The target was the nitrite reductase (NAD(P)H) small subunit from Actinomycetes.

Target sequence: MTLTTHTADRVRVCAVSDLEVERGRAALFGTVQIALFLLADGSVHAVSNLDPYSGAHVMSRGIVGTRGDIPTLASPMHKQVFDLRTGSCIDTQGKDSATLRVWRVAVVDGQVELNIEEIR

Starting minibinder: GVVIQLGDEEFEFTEDEAKENWKEFKKLAKEMYKENPGGMSYAQLFMGFLSLKYGVPLMLEDKSKKVMREWKKKFKKFMTKEDLELWDQ

Predicted starting complex, target first:
């Protein structure tokens, strides 16, 4: 067998149609929880469900917004605001800097896919 | 056999396969639970273990109280009293 293109590198998480615009949904893979967000422009973003400031798995319940052209996610716990594309905390609320882990997302035939090696 | 839903996929295990999956999980369970920064229940840790083993992420909204009770029923014959007490913890 010489087909190695997608089964070794990517895993299907859900259909895009399973997501509601600006409403996060969490997925579990091993001990890693991943929050998925579908935005109004049709893009899909994957970030850690772990809030780096509170240590709680709550980011799927965060509030989607924008700051300028940057799509953002605000923590439901402590109001820190993260750039959804990079995970950079752009409003620390006076705390030290922290980064929200992000993963690249592919949409293939209406399915949300992540790279399995990136999740580890 | 034992039939469970992982994400959109249905898995059917023989009794021996279900027993072996639980046994494998139990080798890791103490360490996973001890290093559990997110406060995941024993049930969630087992679901995560199977998710990783079979390469199928689980959508957490599918983990209602009903789903956890159904999984408990299906695997409880392999559980100790302590396991049962931890299941929802």
């Amino acid at each position: 067998m010489t087909l190695t293109t997608h089964t070794a590198d990517r895993v299907r998480v859900c259909a895009v149609s399973d997501l509601e615009v600006e409403r996060g949904r969490a997925a579990l893979f091993g001990t890693v929880q991943i929050a998925l967000f579908l935005l109004a422009d049709g893009s899909v973003h994957a970030v850690s469900n772990l809030d780096p400031y509170s240590g709680a798995h709550v980011m799927s319940r965060g509030i989607v917004g924008t700051r300028g052209d940057i799509p953002t996610l605000a923590s439901p716990m402590h109001k820190q605001v993260f750039d959804l594309r990079t995970g950079s905390c752009i409003d620390t609320q006076g705390k030290d800097s922290a980064t929200l882990r992000v993963w690249r997302v592919a949409v293939v035939d209406g399915q949300v896919e992540l790279n399995i090696e990136e999740i580890r | 056999g034992v039939v469970i839903q992982l994400g959109d996929e249905e898995f059917e295990f023989t009794e021996d396969e279900a027993k072996e999956n639980w046994k494998e999980f139990k080798k890791l369970a103490k360490e996973m639970y001890k290093e559990n920064p997110g406060g995941m229940s024993y049930a969630q840790l087992f679901m995560g273990f199977l998710s990783l083993k079979y390469g199928v992420p689980l959508m957490l909204e599918d983990k209602s109280k009903k789903v956890m009770r159904e999984w408990k029923k299906k695997f409880k014959k392999f559980m100790t009293k302590e396991d049962l007490e931890l299941w929802d913890q």

All structures and outcomes here were computed by a prediction model, and none was measured.

## M40Y

Met40, in a binder loop, rested against the target's Leu28 and Thr31. With tyrosine there, the mutant was predicted to bind more weakly than the starting design. The model could not place it reliably, perhaps because a rigid ring fitted less easily than flexible methionine.

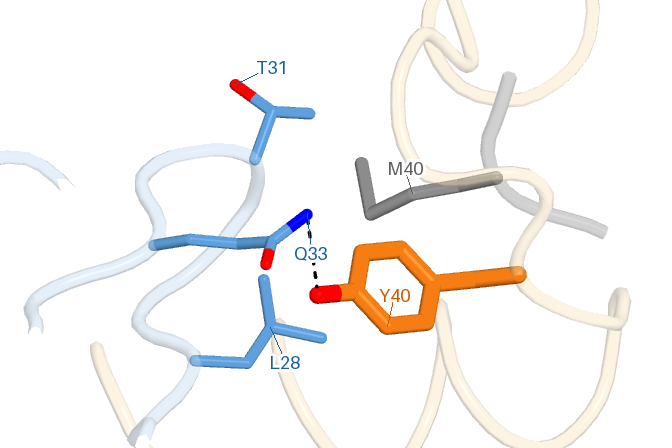
M40Y, with the old side chain in gray, the new one in orange, and target residues Leu28, Thr31 and Gln33 in blue. Throughout, dashed lines are the polar contacts of just the one model drawn; only those that persist from model to model count as bonds in the text.

## M59F

Phenylalanine replaced the binder's Met59, a loop residue touching target Cys14, Arg25 and Ala27. This substitution was expected to reduce affinity. No dependable binding arrangement emerged, and the ring may have been too wide for that patch.

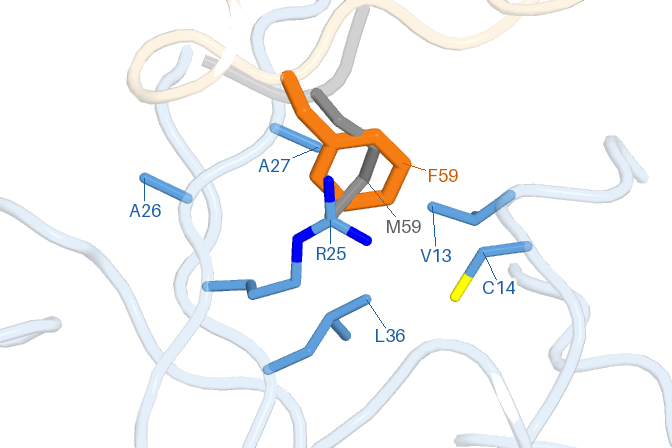
M59F beside target Val13, Cys14, Arg25, Ala26, Ala27 and Leu36.

## L58G

Next door, the binder's Leu58 shared a backbone hydrogen bond with target Leu28. The glycine mutant was less likely to bind, by the model, and its position on the target was uncertain. Glycine can make the same bond, but its flexibility may have loosened the loop.

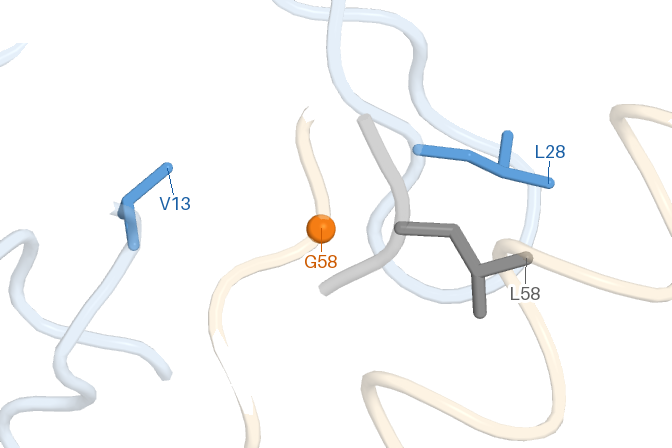
L58G with target Val13 and Leu28.

## G38L

Gly38, in a binder loop, only grazed the target's His57. Changing it to leucine gave what was expected to be a weaker binder. The model settled on no clear complex, and so faint an original contact did not explain the loss.

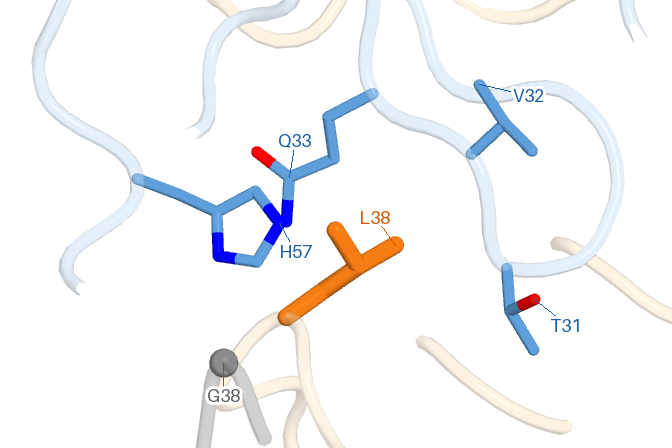
G38L laid onto the earlier design's pose, near target Thr31, Val32, Gln33 and His57.

## G48K

In the binder's second helix, Gly48 was hydrogen-bonded to target Gly30, backbone to backbone. A lysine here was expected to reduce affinity. Its contacts could not be assigned with confidence, but such closely spaced backbones probably left little room for a long side chain.

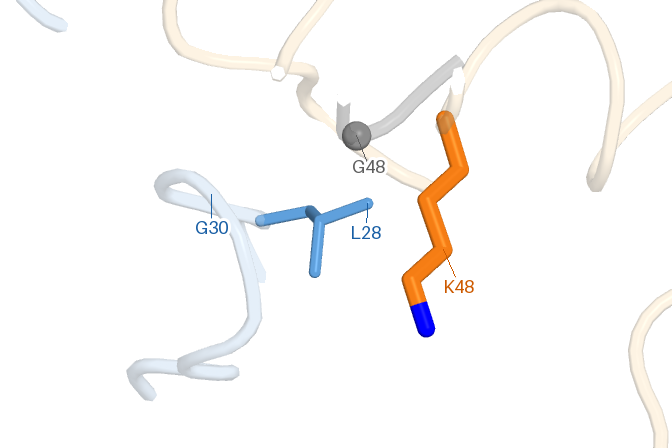
G48K next to target Leu28 and Gly30.

## G48N

Asparagine, shorter and uncharged, was also tried in place of binder Gly48, opposite target Gly30. The mutant was predicted to bind more weakly and had no well-defined placement. That suggested lysine's charge had not been the only difficulty.

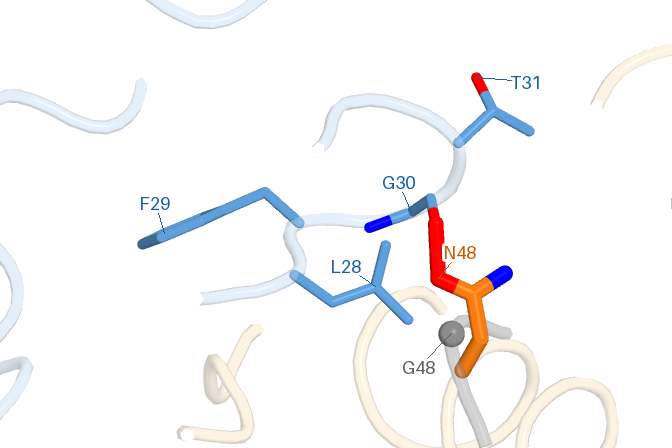
G48N with target Leu28, Phe29, Gly30 and Thr31.

## L60W

The binder's loop residue Leu60 made a backbone hydrogen bond with target Ala26 and nestled against Ala26, Leu28 and Gln33. Tryptophan made the design less likely to bind, by the model. The resulting geometry was unreliable, though the large ring could plausibly have pushed the paired backbones apart.

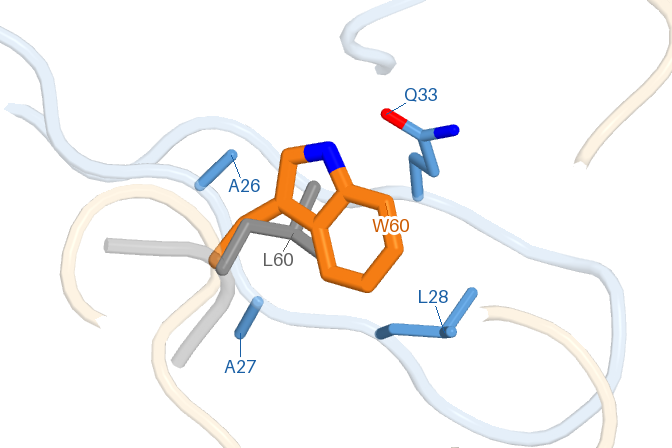
L60W among target Ala26, Ala27, Leu28 and Gln33.

## M59Y

This mutant put tyrosine where binder Met59 lay across target Cys14, Arg25 and Ala27. It was expected to be a weaker binder, and the model found no convincing fit. Together with phenylalanine, it suggested that the site preferred a slim, flexible chain to an aromatic ring.

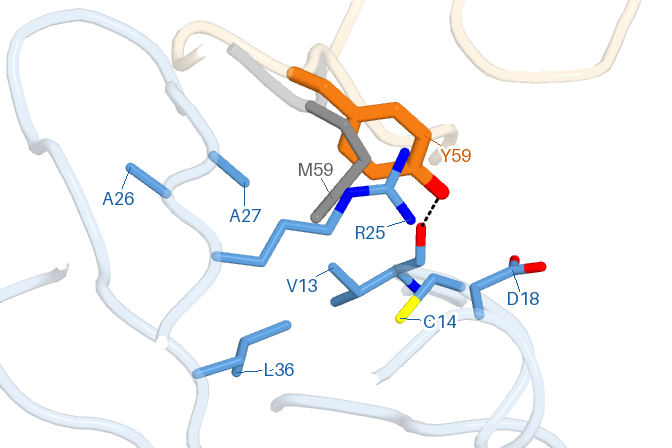
M59Y with nearby target residues, including Cys14, Asp18, Arg25 and Ala27.

## G48Q

Glutamine took the place of binder Gly48 at the backbone contact with target Gly30. Weaker binding was predicted, with no trustworthy arrangement of the two proteins. A longer, more flexible amide than asparagine apparently did not relieve the crowding.

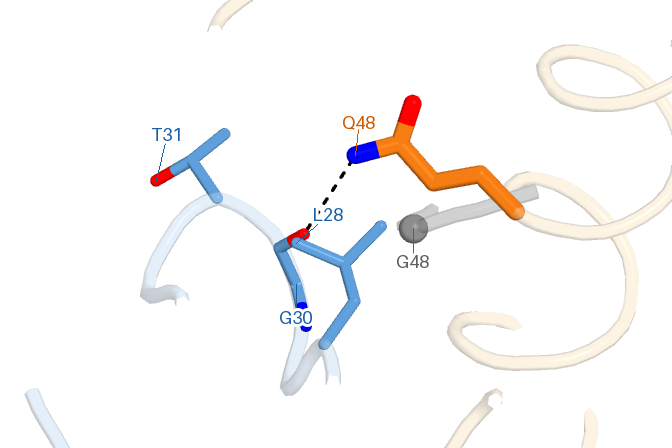
G48Q near target Leu28, Gly30 and Thr31.

## G48D

Aspartate brought a negative charge to binder position 48, where glycine had bonded to target Gly30. The substitution was expected to reduce affinity, so the starting design remained the current lead. The complex was again poorly defined. With positive, neutral and negative side chains all disfavored, lack of space was the simplest inference.

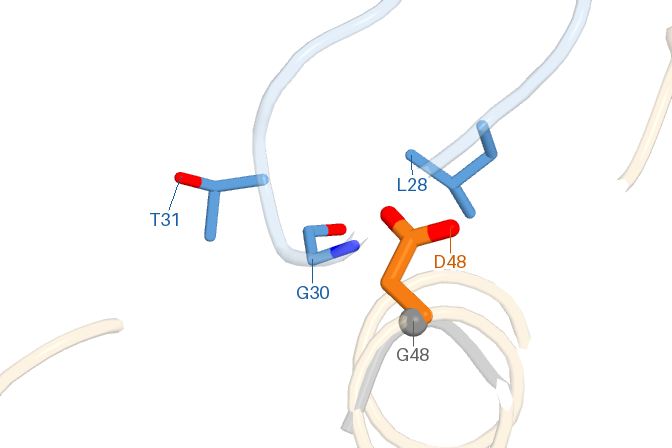
G48D laid onto the earlier design's pose, with target Leu28, Gly30 and Thr31.

## L52E

Leu52, one turn along the binder's second helix, leaned on target Phe29 and Gly30. With glutamate in its place, the mutant was predicted to bind far more tightly and became the current lead.

Glu52 kept both contacts and added a salt bridge to target Arg120. Elsewhere, binder Ser51 gained a hydrogen bond to the backbone of target Gly30, while binder Glu61 stopped packing against target Arg25. The gain could have come from the new charge pair, a better-seated helix, or a polar side chain suiting the site better than leucine.

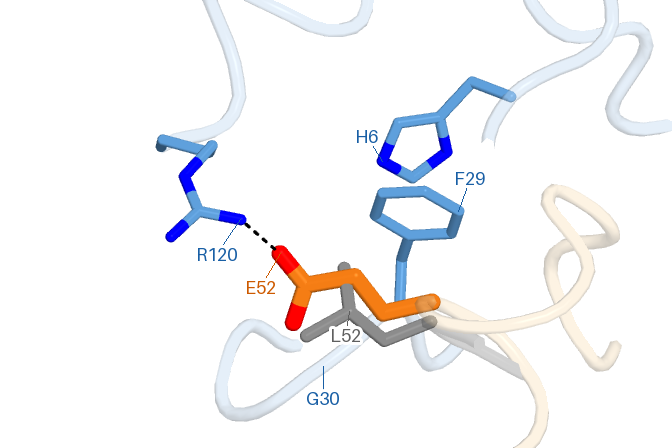
L52E with target His6, Phe29, Gly30 and Arg120.

## E52K

Lysine reversed the charge of binder Glu52, which touched target Phe29 and Gly30 and paired with Arg120. Predicted affinity was about the same, and the current lead kept glutamate.

Lys52 held on to the packing but lost the salt bridge, so that bridge was unlikely to explain the earlier jump. Both side chains have a hydrocarbon stem and a charged tip, a combination that may have mattered more than the sign of the charge.

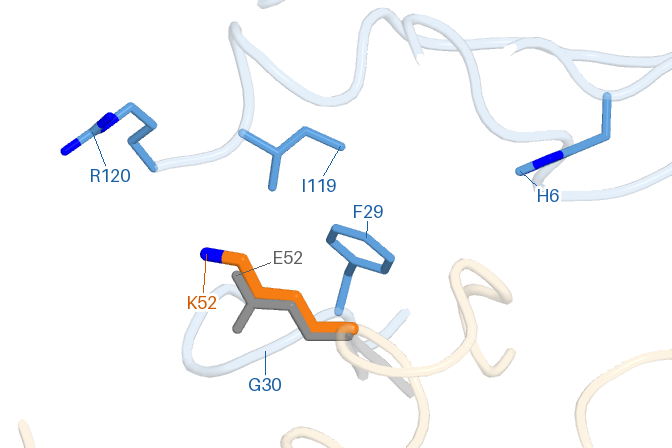
E52K with target His6, Phe29, Gly30, Ile119 and Arg120.

## Q44L

Gln44, also in the binder's second helix, brushed target Leu28 and Gln33. Swapping it for leucine was expected to enhance affinity, and Q44L joined L52E in the current lead.

Leu44 touched the same pair just as lightly, but binder Met40 now reached target His57. The benefit may have been indirect, with a nonpolar, helix-friendly residue helping to position the nearby loop.

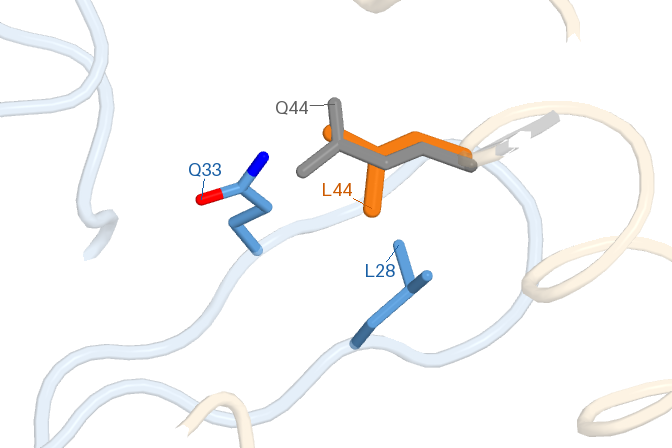
Q44L beside target Leu28 and Gln33.

## K63I

The binder's loop residue Lys63 had no consistent contact with the target. Its isoleucine mutant was expected to be a stronger binder, and the substitution was carried forward.

Ile63 made only glancing contact with target Leu28. Meanwhile, binder Met59 lost its packing against target Cys14, as did binder Leu60 against target Leu28. A nonpolar neighbor may have suited Leu28, but the contacts did not clearly explain the gain.

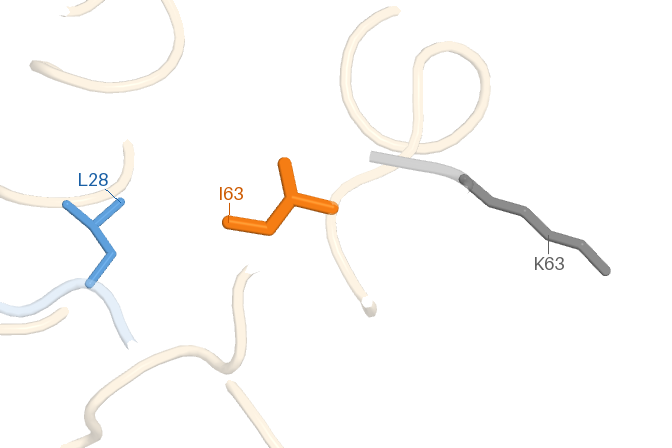
K63I near target Leu28, with the old binder laid onto the new pose.

## S51Y

Tyrosine replaced Ser51, the binder helix residue hydrogen-bonded to the backbone of target Gly30. This mutant was predicted to bind far more weakly than the current lead and was not kept.

Tyr51 found no lasting contact, and the binder shifted. Its Gly48 lost the bond to target Gly30, while its Glu52 and Pro57 came away from target Phe29 and Val11, respectively. New contacts formed: binder Pro37 and Leu58 met target Leu50 and Leu28, respectively, and binder Gly38 made a backbone hydrogen bond with target Gly55. These apparently could not make up for a bulky ring unseating the helix.

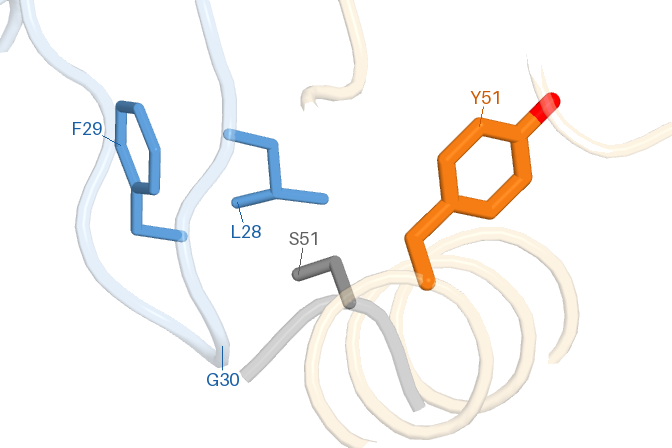
S51Y with target Leu28, Phe29 and Gly30.

## G48Y

In the current lead, Gly48 still made its backbone bond to target Gly30. Tyrosine there left the mutant far less likely to bind, by the model. No credible complex emerged, consistent with a gap too narrow for any of the side chains tried.

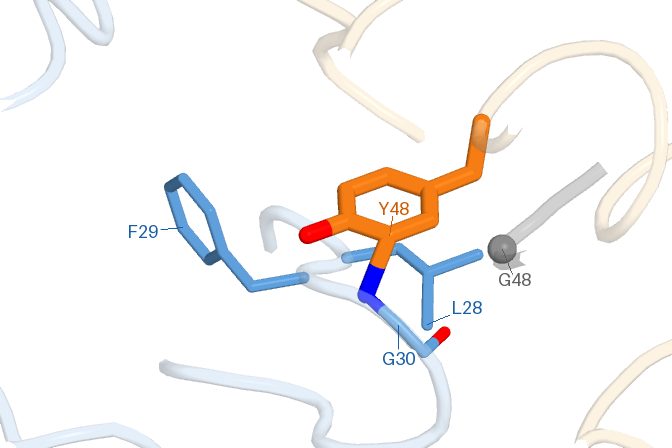
G48Y beside target Leu28, Phe29 and Gly30.

## D8E

Asp8, in a binder loop, formed a salt bridge with target Arg12. Lengthening it to glutamate left predicted affinity essentially unchanged, and aspartate stayed. Glu8 made no persistent target contact, suggesting that the bridge had contributed little.

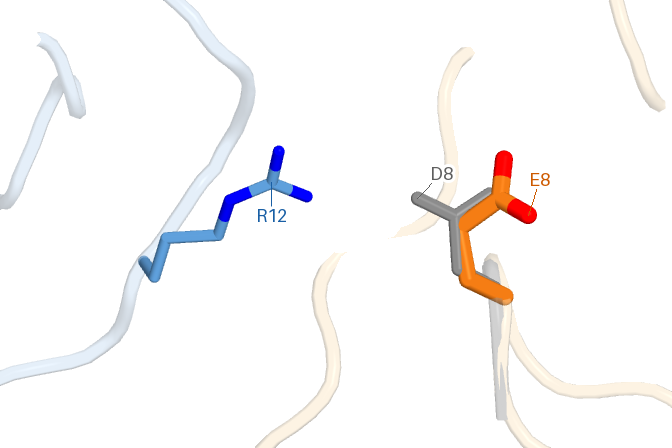
D8E with target Arg12.

## The resulting design

The best design overall carried Q44L/L52E/K63I. It was predicted to bind far more tightly than the starting design, with a confidently modelled interface.

Final sequence: GVVIQLGDEEFEFTEDEAKENWKEFKKLAKEMYKENPGGMSYALLFMGFLSEKYGVPLMLEDISKKVMREWKKKFKKFMTKEDLELWDQ

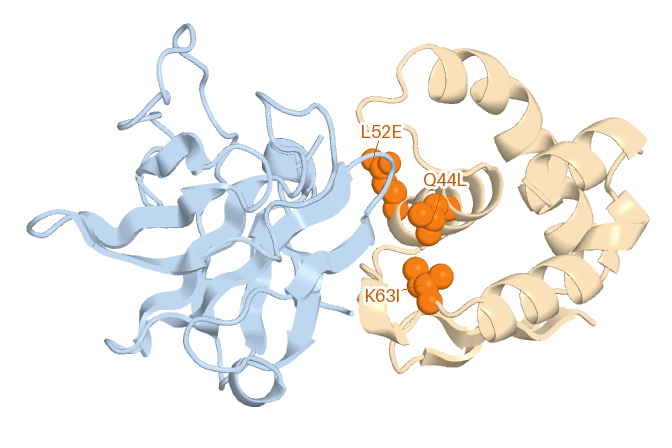
The whole final complex, with the target in pale blue, the binder in pale orange and the side chains of Q44L/L52E/K63I as orange spheres.

## What this target wants

The predictions favored a binder that brought its backbone close to the target's stretch from Ala26 to Gly30. Binder Leu58 and Leu60 paired with the backbones of target Leu28 and Ala26, while binder Gly48 and Ser51 both hydrogen-bonded to target Gly30. That close approach appeared to need glycine at binder position 48 and a small residue such as serine at 51.

Around those bonds, the model preferred nonaromatic hydrophobic side chains on the binder: methionine at 40 and 59, and leucine at 58 and 60. Binder Pro57 covered target Val11, Arg12, Val13 and Phe29, and binder Glu61 paired with target Arg25, though neither position was varied.

At binder position 52, glutamate was strongly favored over leucine, and lysine served about as well. Leucine at 44 and isoleucine at 63 helped despite scant direct contact, whereas the salt bridges to target Arg12 and Arg120 each seemed dispensable. The binder substitutions to avoid, by these predictions, were aromatic rings at 40, 51, 59 and 60, glycine at 58, leucine at 38, and every tested replacement for Gly48.